A nanobody against the helix and strand edge of an HMA domain

A protein surface rich in glycine, alanine and valine gives a binder few side chains to grip and few charges to pair with. Much of its polar chemistry lies in the backbone, where hydrogen bonds demand accurate geometry. That is the problem posed by this site on an HMA domain-containing protein from Coriobacteriia, which spans the end of a helix, the following loop and neighbouring strands. All the structures and binding effects described here are computed, and none has been measured.

The target sequence is MTVETLKVTGMHCPKCTARVEKAVGVLDGVMGVAADFEADKVELTYDGQPSTLAAVKAAIAAEDFVVEK

The starting design, a 124-residue nanobody, is QVKLEESGGGLVQAGGSLRLSCAASERSESITMAAWFRQAPGAEREFVAVINLNFGKTYYADSVKGRFTISRDNAKVTVYLQMNNLKREDTAVYFCAVQKGRLLTVKEKDFDYWGQGTQVTVSS

The predicted pose of the binder on its target:
């Protein structure tokens, strides 16, 4: 079980964080997700597999938010 | 304050099964994770299993994987631990614990409310 904090910009309201949490939370290998638009962060708890992290980043980008790093 | 009550513990022969229950005093949508921990005599409390109450995702300690199943009822008020193929090393006091808020960790220190524990004793 791995905890990762992603810097994500473009989220400006609770609707934005809800979209991220729903898109990421349903992915295989994701245990939990919490998005914070005030801190430009998405906290992720997942299985630690690089493929899971890549899928998470792709899902966030698909919602038109910017994943940094 | 959320109050947690465990039940279902007892004495069972090795290879047997038990089902633990953890009932919350109230339903709260801010509760995000529910977990089982255990503490054997003279040992540190250790993680057993966790469930994300919003998405139903589960994670298990390696020592119980494939033998134990954590689950929840439809209302997210009660959390269960089905324990199959019990071994003597599973003997411990079992605690349920919950997290509130958006903190999505599985570390003991990050769980906000704890039950008082239920004894599970596995005889050979």
């Amino acid at each position: 079980m791995t905890v990762e904090t992603l810097k994500v910009t473009g989220m400006h309201c609770p609707k934005c964080t809800a979209r991220v949490e729903k898109a990421v939370g349903v992915l295989d290998g994701v245990m939990g997700v919490a998005a914070d638009f005030e801190a430009d962060k998405v906290e992720l708890t997942y299985d630690g597999q690089p493929s899971t992290l890549a899928a998470v980043k792709a899902a966030i980008a698909a919602e038109d938010f910017v994943v940094e790093k | 304050q959320v109050k947690l009550e465990e039940s279902g513990g007892g004495l069972v022969q090795a290879g047997g099964s038990l089902r633990l229950s953890c009932a919350a005093s109230e339903r709260s949508e801010s509760i995000t994770m529910a977990a089982w921990f255990r503490q054997a005599p003279g040992a540190e409390r250790e993680f057993v299993a966790v469930i994300n109450l919003n998405f139903g995702k589960t994670y298990y300690a390696d020592s119980v994987k494939g033998r134990f199943t954590i689950s929840r009822d439809n209302a997210k008020v009660t959390v269960y631990l089905q324990m199959n193929n019990l071994k003597r090393e599973d003997t411990a006091v079992y605690f349920c614990a919950v997290q509130k808020g958006r903190l999505l960790t599985v570390k003991e220190k990050d769980f906000d409310y704890w039950g008082q524990g239920t004894q599970v004793t596995v005889s050979s």

Residues are numbered sequentially along each chain, without an antibody numbering scheme. At the start, the binder's CDR2 lies against target G25 at the helix end, the adjoining loop and M31, while CDR3 follows the target strand from G32 to A34 and reaches T45 and M1. Each trial makes replacements in the binder and is compared with the parent sequence, meaning the best design so far.

Trial 1 makes V50->P/K57->H in CDR2. V50 rests against target M31, and K57 lies on the same methionine while hydrogen bonding to the backbone of target G25, L27 and V30. The variant ranks lower. It has no reliable pose, so its contacts cannot be read. Histidine probably cannot match lysine's reach and charge among the carbonyls at a helix end, and proline may distort the binder's strand, but either could be responsible.

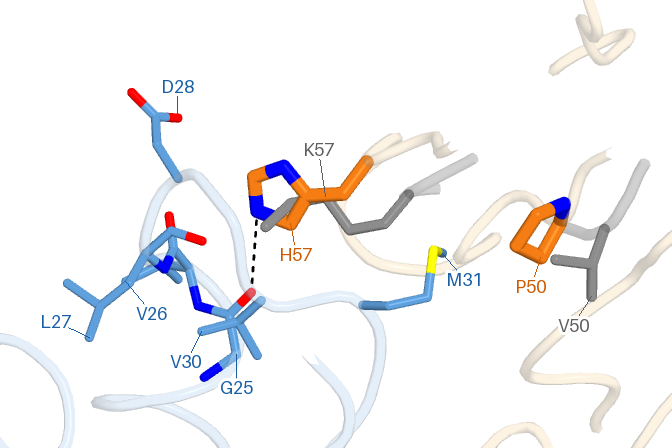
V50->P/K57->H is shown near target G25, L27, V30 and M31, with old side chains in gray, new ones in orange and target residues in blue. Here and below, any dashes link polar atoms that lie close in one sampled model; the discussion ignores those that don't recur across predictions.

Trial 2 pairs M33->F in CDR1 with N54->K in CDR2. The binder's M33 packs against target M31, whereas N54 has no persistent contact. Computed binding stays about level. F33 still meets M31 and K54 forms a salt bridge with target E21, but K57 loses its hydrogen bond to G25. Gains and losses may cancel, and the parent sequence is retained.

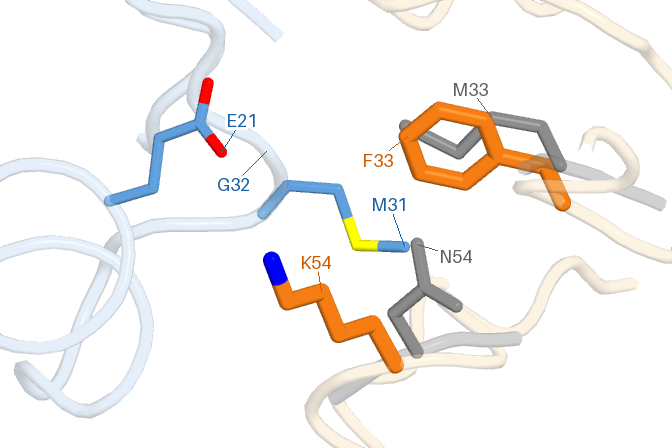
M33->F/N54->K is shown with target E21, M31 and G32.

In trial 3, L104->A shortens a CDR3 residue that covers target G32, V33 and A34 and makes a backbone hydrogen bond to T45. The ranking is essentially unchanged, and the replacement is not kept. Alanine preserves the hydrogen bond but gives up the packing. Binder T105 now touches target V3, while R102 loses its packing on A34. In this setting the leucine side chain seems dispensable, perhaps because the backbone bond holds and the loop adjusts.

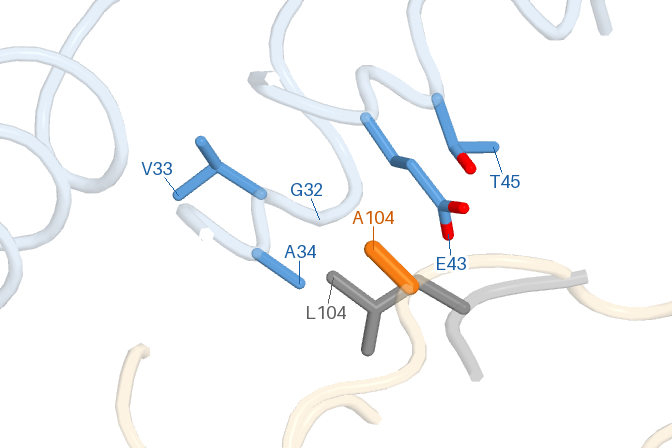
L104->A is shown with target G32, V33, A34, E43 and T45.

Trial 4 is F55->H, at the CDR2 residue lying over target G25. This replacement is predicted to impair binding, and no dependable pose emerges. Glycine leaves a flat patch on a helix that a phenyl ring can cover, and the smaller, more polar imidazole is probably a poorer lid.

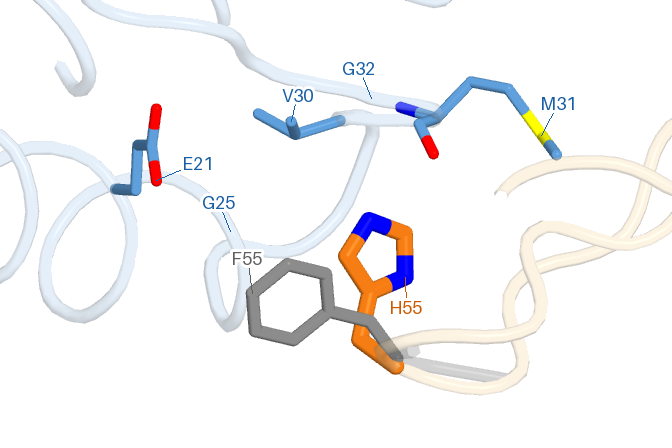
F55->H, laid onto the earlier design's pose, is shown with target E21, G25, V30, M31 and G32.

N52->Y, in trial 5, replaces the CDR2 asparagine that hydrogen bonds to the backbone of target M31. Computed binding goes down, and the binder cannot be placed with confidence. A short amide suits a close approach to a strand's backbone, whereas tyrosine puts its polar group much farther out and probably crowds the site.

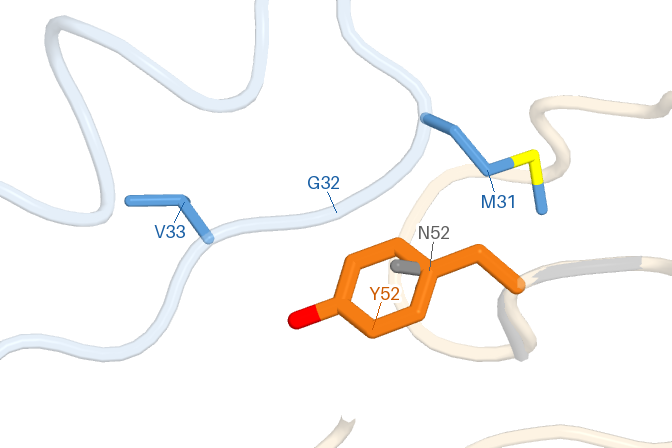
N52->Y, laid onto the earlier design's pose, is shown with target M31, G32 and V33.

Trial 6 tests Y59->L, where the CDR2 tyrosine leans on target M1. The modelled interface deteriorates, leaving no well-defined pose. Leucine is also hydrophobic, so the inference is that this position benefits from the reach or broad face of the ring, a good partner for methionine.

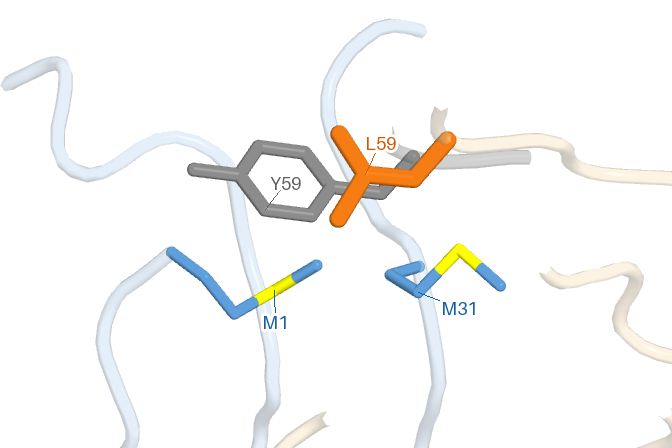
Y59->L is shown with target M1 and M31.

Trial 7 combines K57->F/L104->I/V106->F. K57 supplies the hydrogen bonds around the target's helix end, L104 covers target G32 to A34 and bonds to T45, and V106 in CDR3 touches target M1. The combination ranks lower, and its pose is uncertain. A phenylalanine side chain cannot replace lysine's hydrogen bonds, which would fit trial 1, although the CDR3 replacements may also contribute.

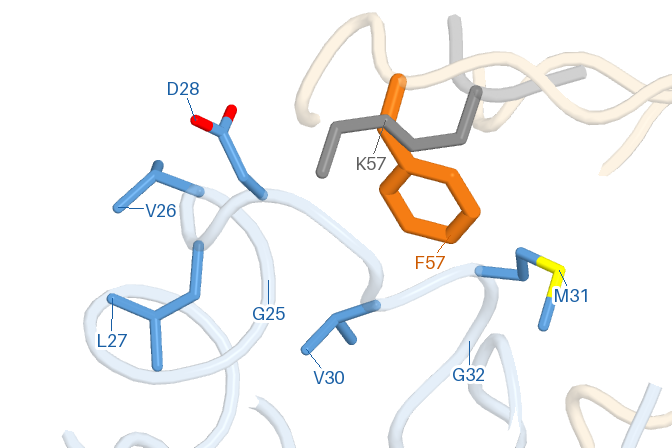
K57->F is shown against the target segment from G25 to G32.

Trial 8 makes I51->F/N52->I in CDR2, where I51 only grazes target M31 and N52 bonds to its backbone. The pair is predicted to impair binding, and no trustworthy pose is found. Isoleucine, like tyrosine before it, removes the short amide at 52. That is a plausible shared cause, though the added bulk at 51 could matter too.

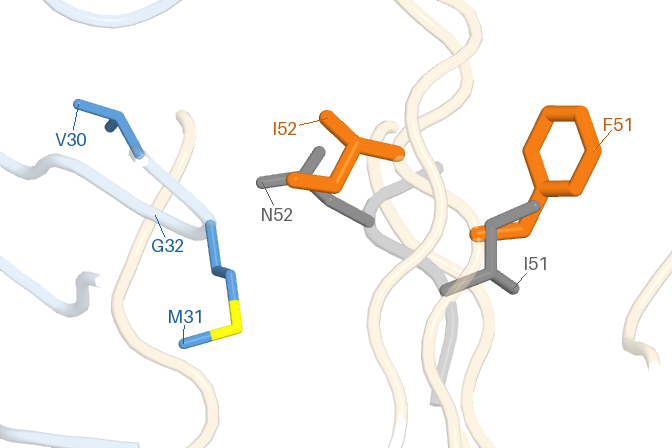
I51->F/N52->I is shown with target V30, M31 and G32.

In trial 9, F111->Y adds a hydroxyl to a CDR3 residue that has no lasting contact with the target. The modelled interface improves, and this becomes the parent sequence. Y111 also stays off the target, but elsewhere binder Y59 gains packing on target M31, L104 packs on T45, and R102 makes a backbone-to-backbone hydrogen bond with V33. The effect looks indirect, possibly a change in how CDR3 is supported.

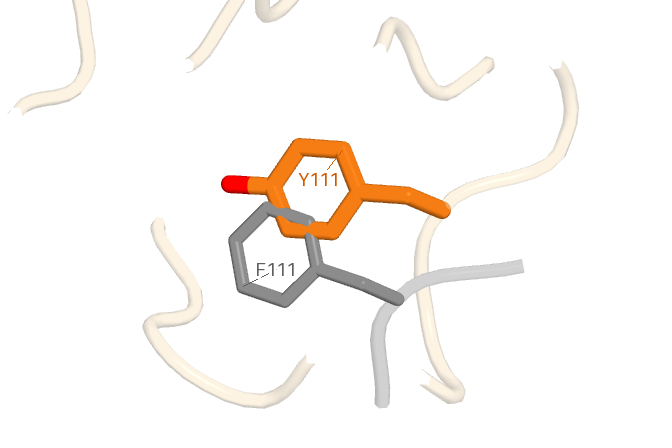
F111->Y is shown, with no target residue close enough to draw.

Trial 10 is R102->K in CDR3. In the current parent sequence, the arginine packs against target E21 and A34, forms a salt bridge with E21 and pairs its backbone with V33. Computed binding goes up, so the lysine is carried forward. It keeps all of these interactions. A slimmer cation may fit better between helix and strand, but the contacts themselves do not explain the gain.

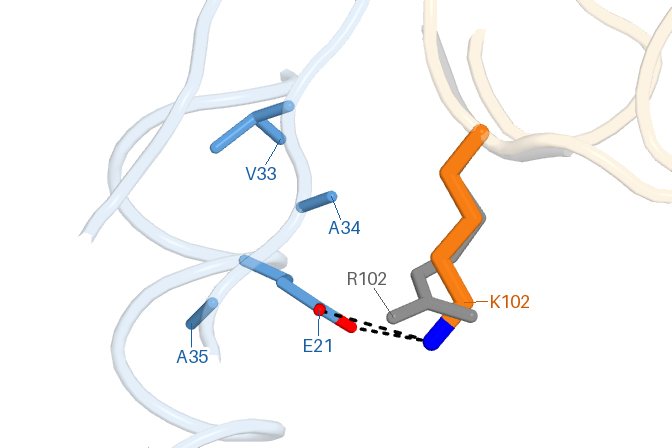
R102->K is shown with target E21, V33, A34 and A35.

Trial 11 makes L104->M/V106->T. By now L104 packs against target M1, M31 and T45 and still has its backbone bond to T45, while V106 just brushes M1. The variant ranks higher, and both replacements enter the parent sequence. M104 keeps the bond and the packing on both methionines, though not the packing on T45. T106 remains marginal, and binder Y59 loses its packing on M31. A flexible methionine may settle well between the target's own, and threonine may suit a partly exposed position, but their contributions cannot be separated.

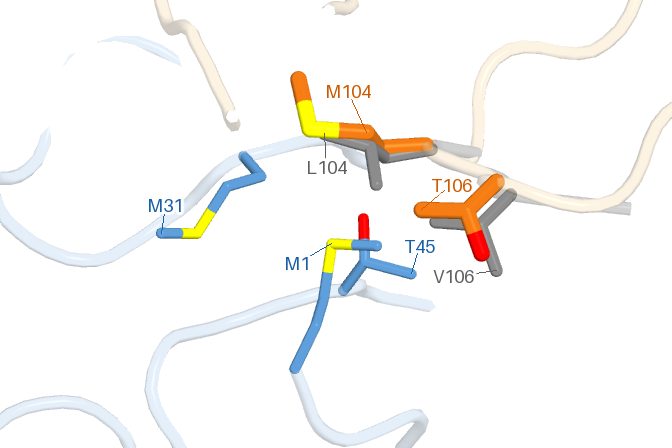
L104->M/V106->T is shown with target M1, M31 and T45.

Trial 12 makes M33->F alone, at a point when the binder's methionine only skims target M31 and G32. The modelled interface deteriorates. F33 makes equally faint contact, and binder L103 gains packing on target T45, so the contacts offer no clear cause. The ring may disturb neighbouring binder loops, a cost that K54 or the different parent sequence could have masked in trial 2.

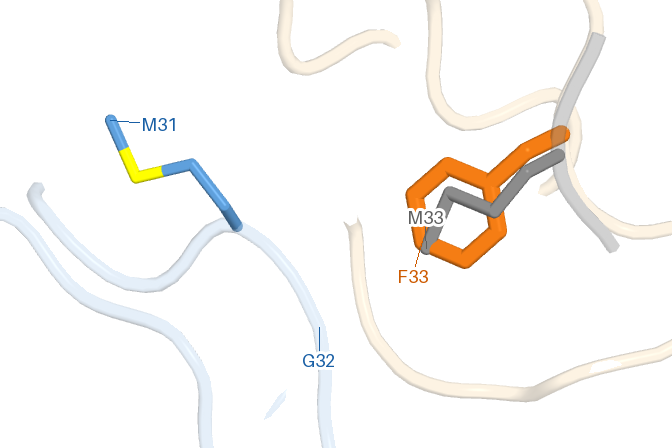
M33->F is shown with target M31 and G32.

Trial 13 joins G56->D to M104->A. G56 in CDR2 has no regular target contact, while M104 sits against target M1 and M31 and bonds to T45. Computed binding goes down. D56 stays clear of the target, and A104 retains the same partners. Alanine presumably buries less surface, but it was tolerated in trial 3, and losing glycine could instead strain the turn between binder F55 and K57.

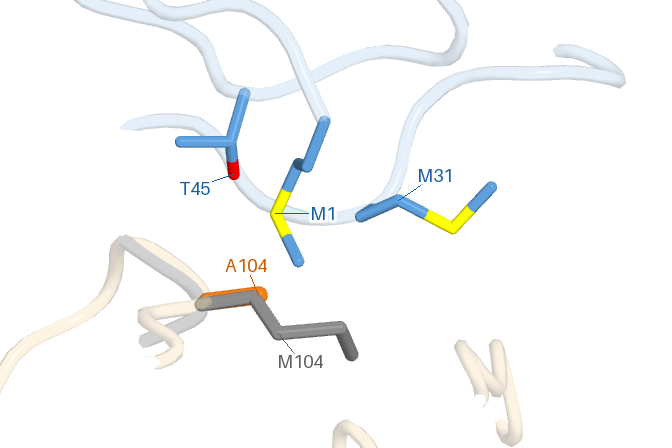
M104->A is shown with target M1, M31 and T45.

In trial 14, K100->E reverses the charge of a CDR3 residue that does not consistently touch the target. The variant ranks about the same and is not adopted. The glutamate finds no partner on the target either, suggesting that charge here matters little.

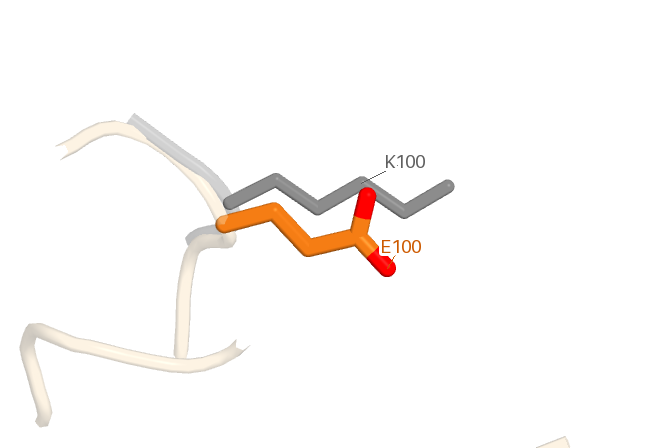
K100->E is shown, with no target residue near enough to appear.

Trial 15 brings together S28->D in CDR1 and Q99->R/G101->N in CDR3, none of which starts with a stable target contact. The set is predicted to improve binding, and all three pass into the parent sequence. The new residues also lack steady contact with the target. They might influence loop shape or overall electrostatics, but the contacts give no explanation, and no single replacement can be credited.

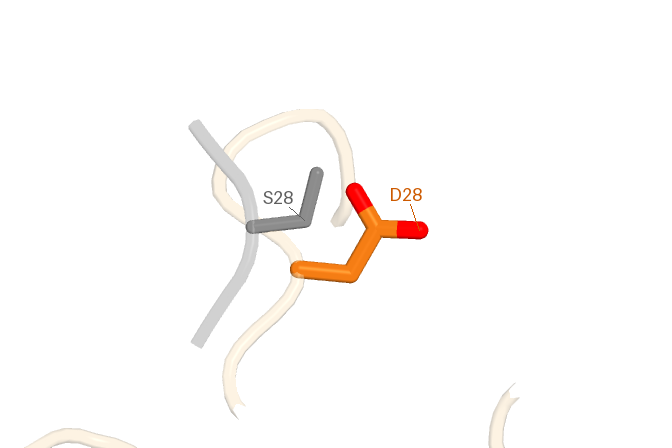
S28->D in the binder is shown, with no target residue within drawing range.

Trial 16 is M104->A/T105->D. M104 has its packing on target M1 and M31 and its bond to T45, and neighbouring T105 lightly touches M1. The variant ranks far lower. A104 now makes only glancing contact with M1 and T45, and the backbone hydrogen bond is gone. D105 packs on M1, and binder K57 picks up target V26. Because alanine keeps that bond in trials 3 and 13, the aspartate, alone or with the alanine, probably shifts the loop, while also setting a charge against a hydrophobic side chain.

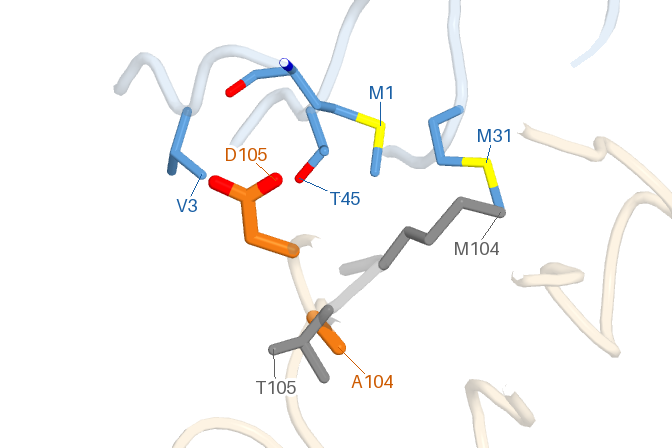
M104->A/T105->D is shown with target M1, V3, M31 and T45.

Trial 17 makes I31->L/M104->A/D110->A. The binder's I31 in CDR1 and D110 in CDR3 have no sustained target contact, and M104 again starts against target M1, M31 and T45. The modelled interface deteriorates. A104 keeps its packing and backbone bond, and L31 and A110 remain off the target. Binder K57, however, loses its hydrogen bonds to target G25 and V30, gaining a backbone bond and packing at V26 and a salt bridge with target D28. That arrangement may be less favorable, though which replacement causes it is unresolved.

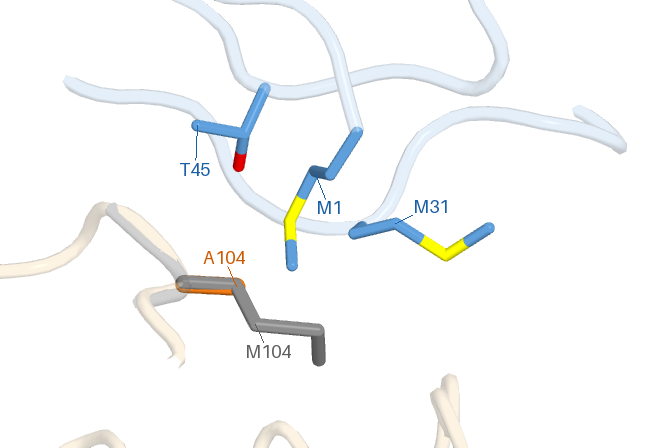
M104->A is shown beside target M1, M31 and T45.

The best design overall is the one from trial 15, carrying S28->D/Q99->R/G101->N/R102->K/L104->M/V106->T/F111->Y. It ranks far higher than the starting design, and its interface is predicted with confidence.

Its sequence is QVKLEESGGGLVQAGGSLRLSCAASERDESITMAAWFRQAPGAEREFVAVINLNFGKTYYADSVKGRFTISRDNAKVTVYLQMNNLKREDTAVYFCAVRKNKLMTTKEKDYDYWGQGTQVTVSS

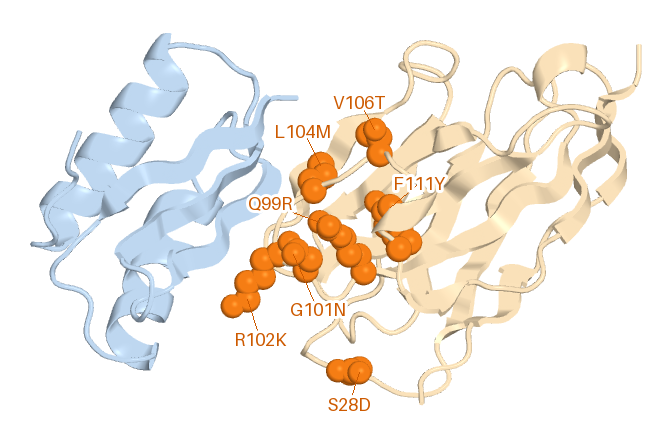
The whole final complex is shown with the target in pale blue, the binder in pale orange and the side chains that differ from the start as orange spheres.

For this target, the predictions favor a binder that satisfies exposed backbone and covers the hydrophobic surface beside it. In CDR2, that means a short amide at 52 for the backbone of target M31, a phenyl ring at 55 over K22, G25 and V26, and a tyrosine at 59 against M1. It also means a lysine at 57 for the backbone of target G25, L27 and V30, although that residue was never replaced alone.

In CDR3, the predictions prefer lysine to arginine at 102, where it pairs with target E21 and bonds through its backbone to V33. Binder L103, which was not varied, packs on target V33, E43 and L44. Position 104 bonds through its backbone to target T45, and the best design has a flexible methionine there against M1 and M31. Positions off the interface count as well, with tyrosine favored at 111.

The predictions argue against trading away the CDR2 contact residues and against phenylalanine at binder position 33. With less certainty, since these came in combinations, they also disfavor aspartate at 56 or 105 and trimming M104 to alanine.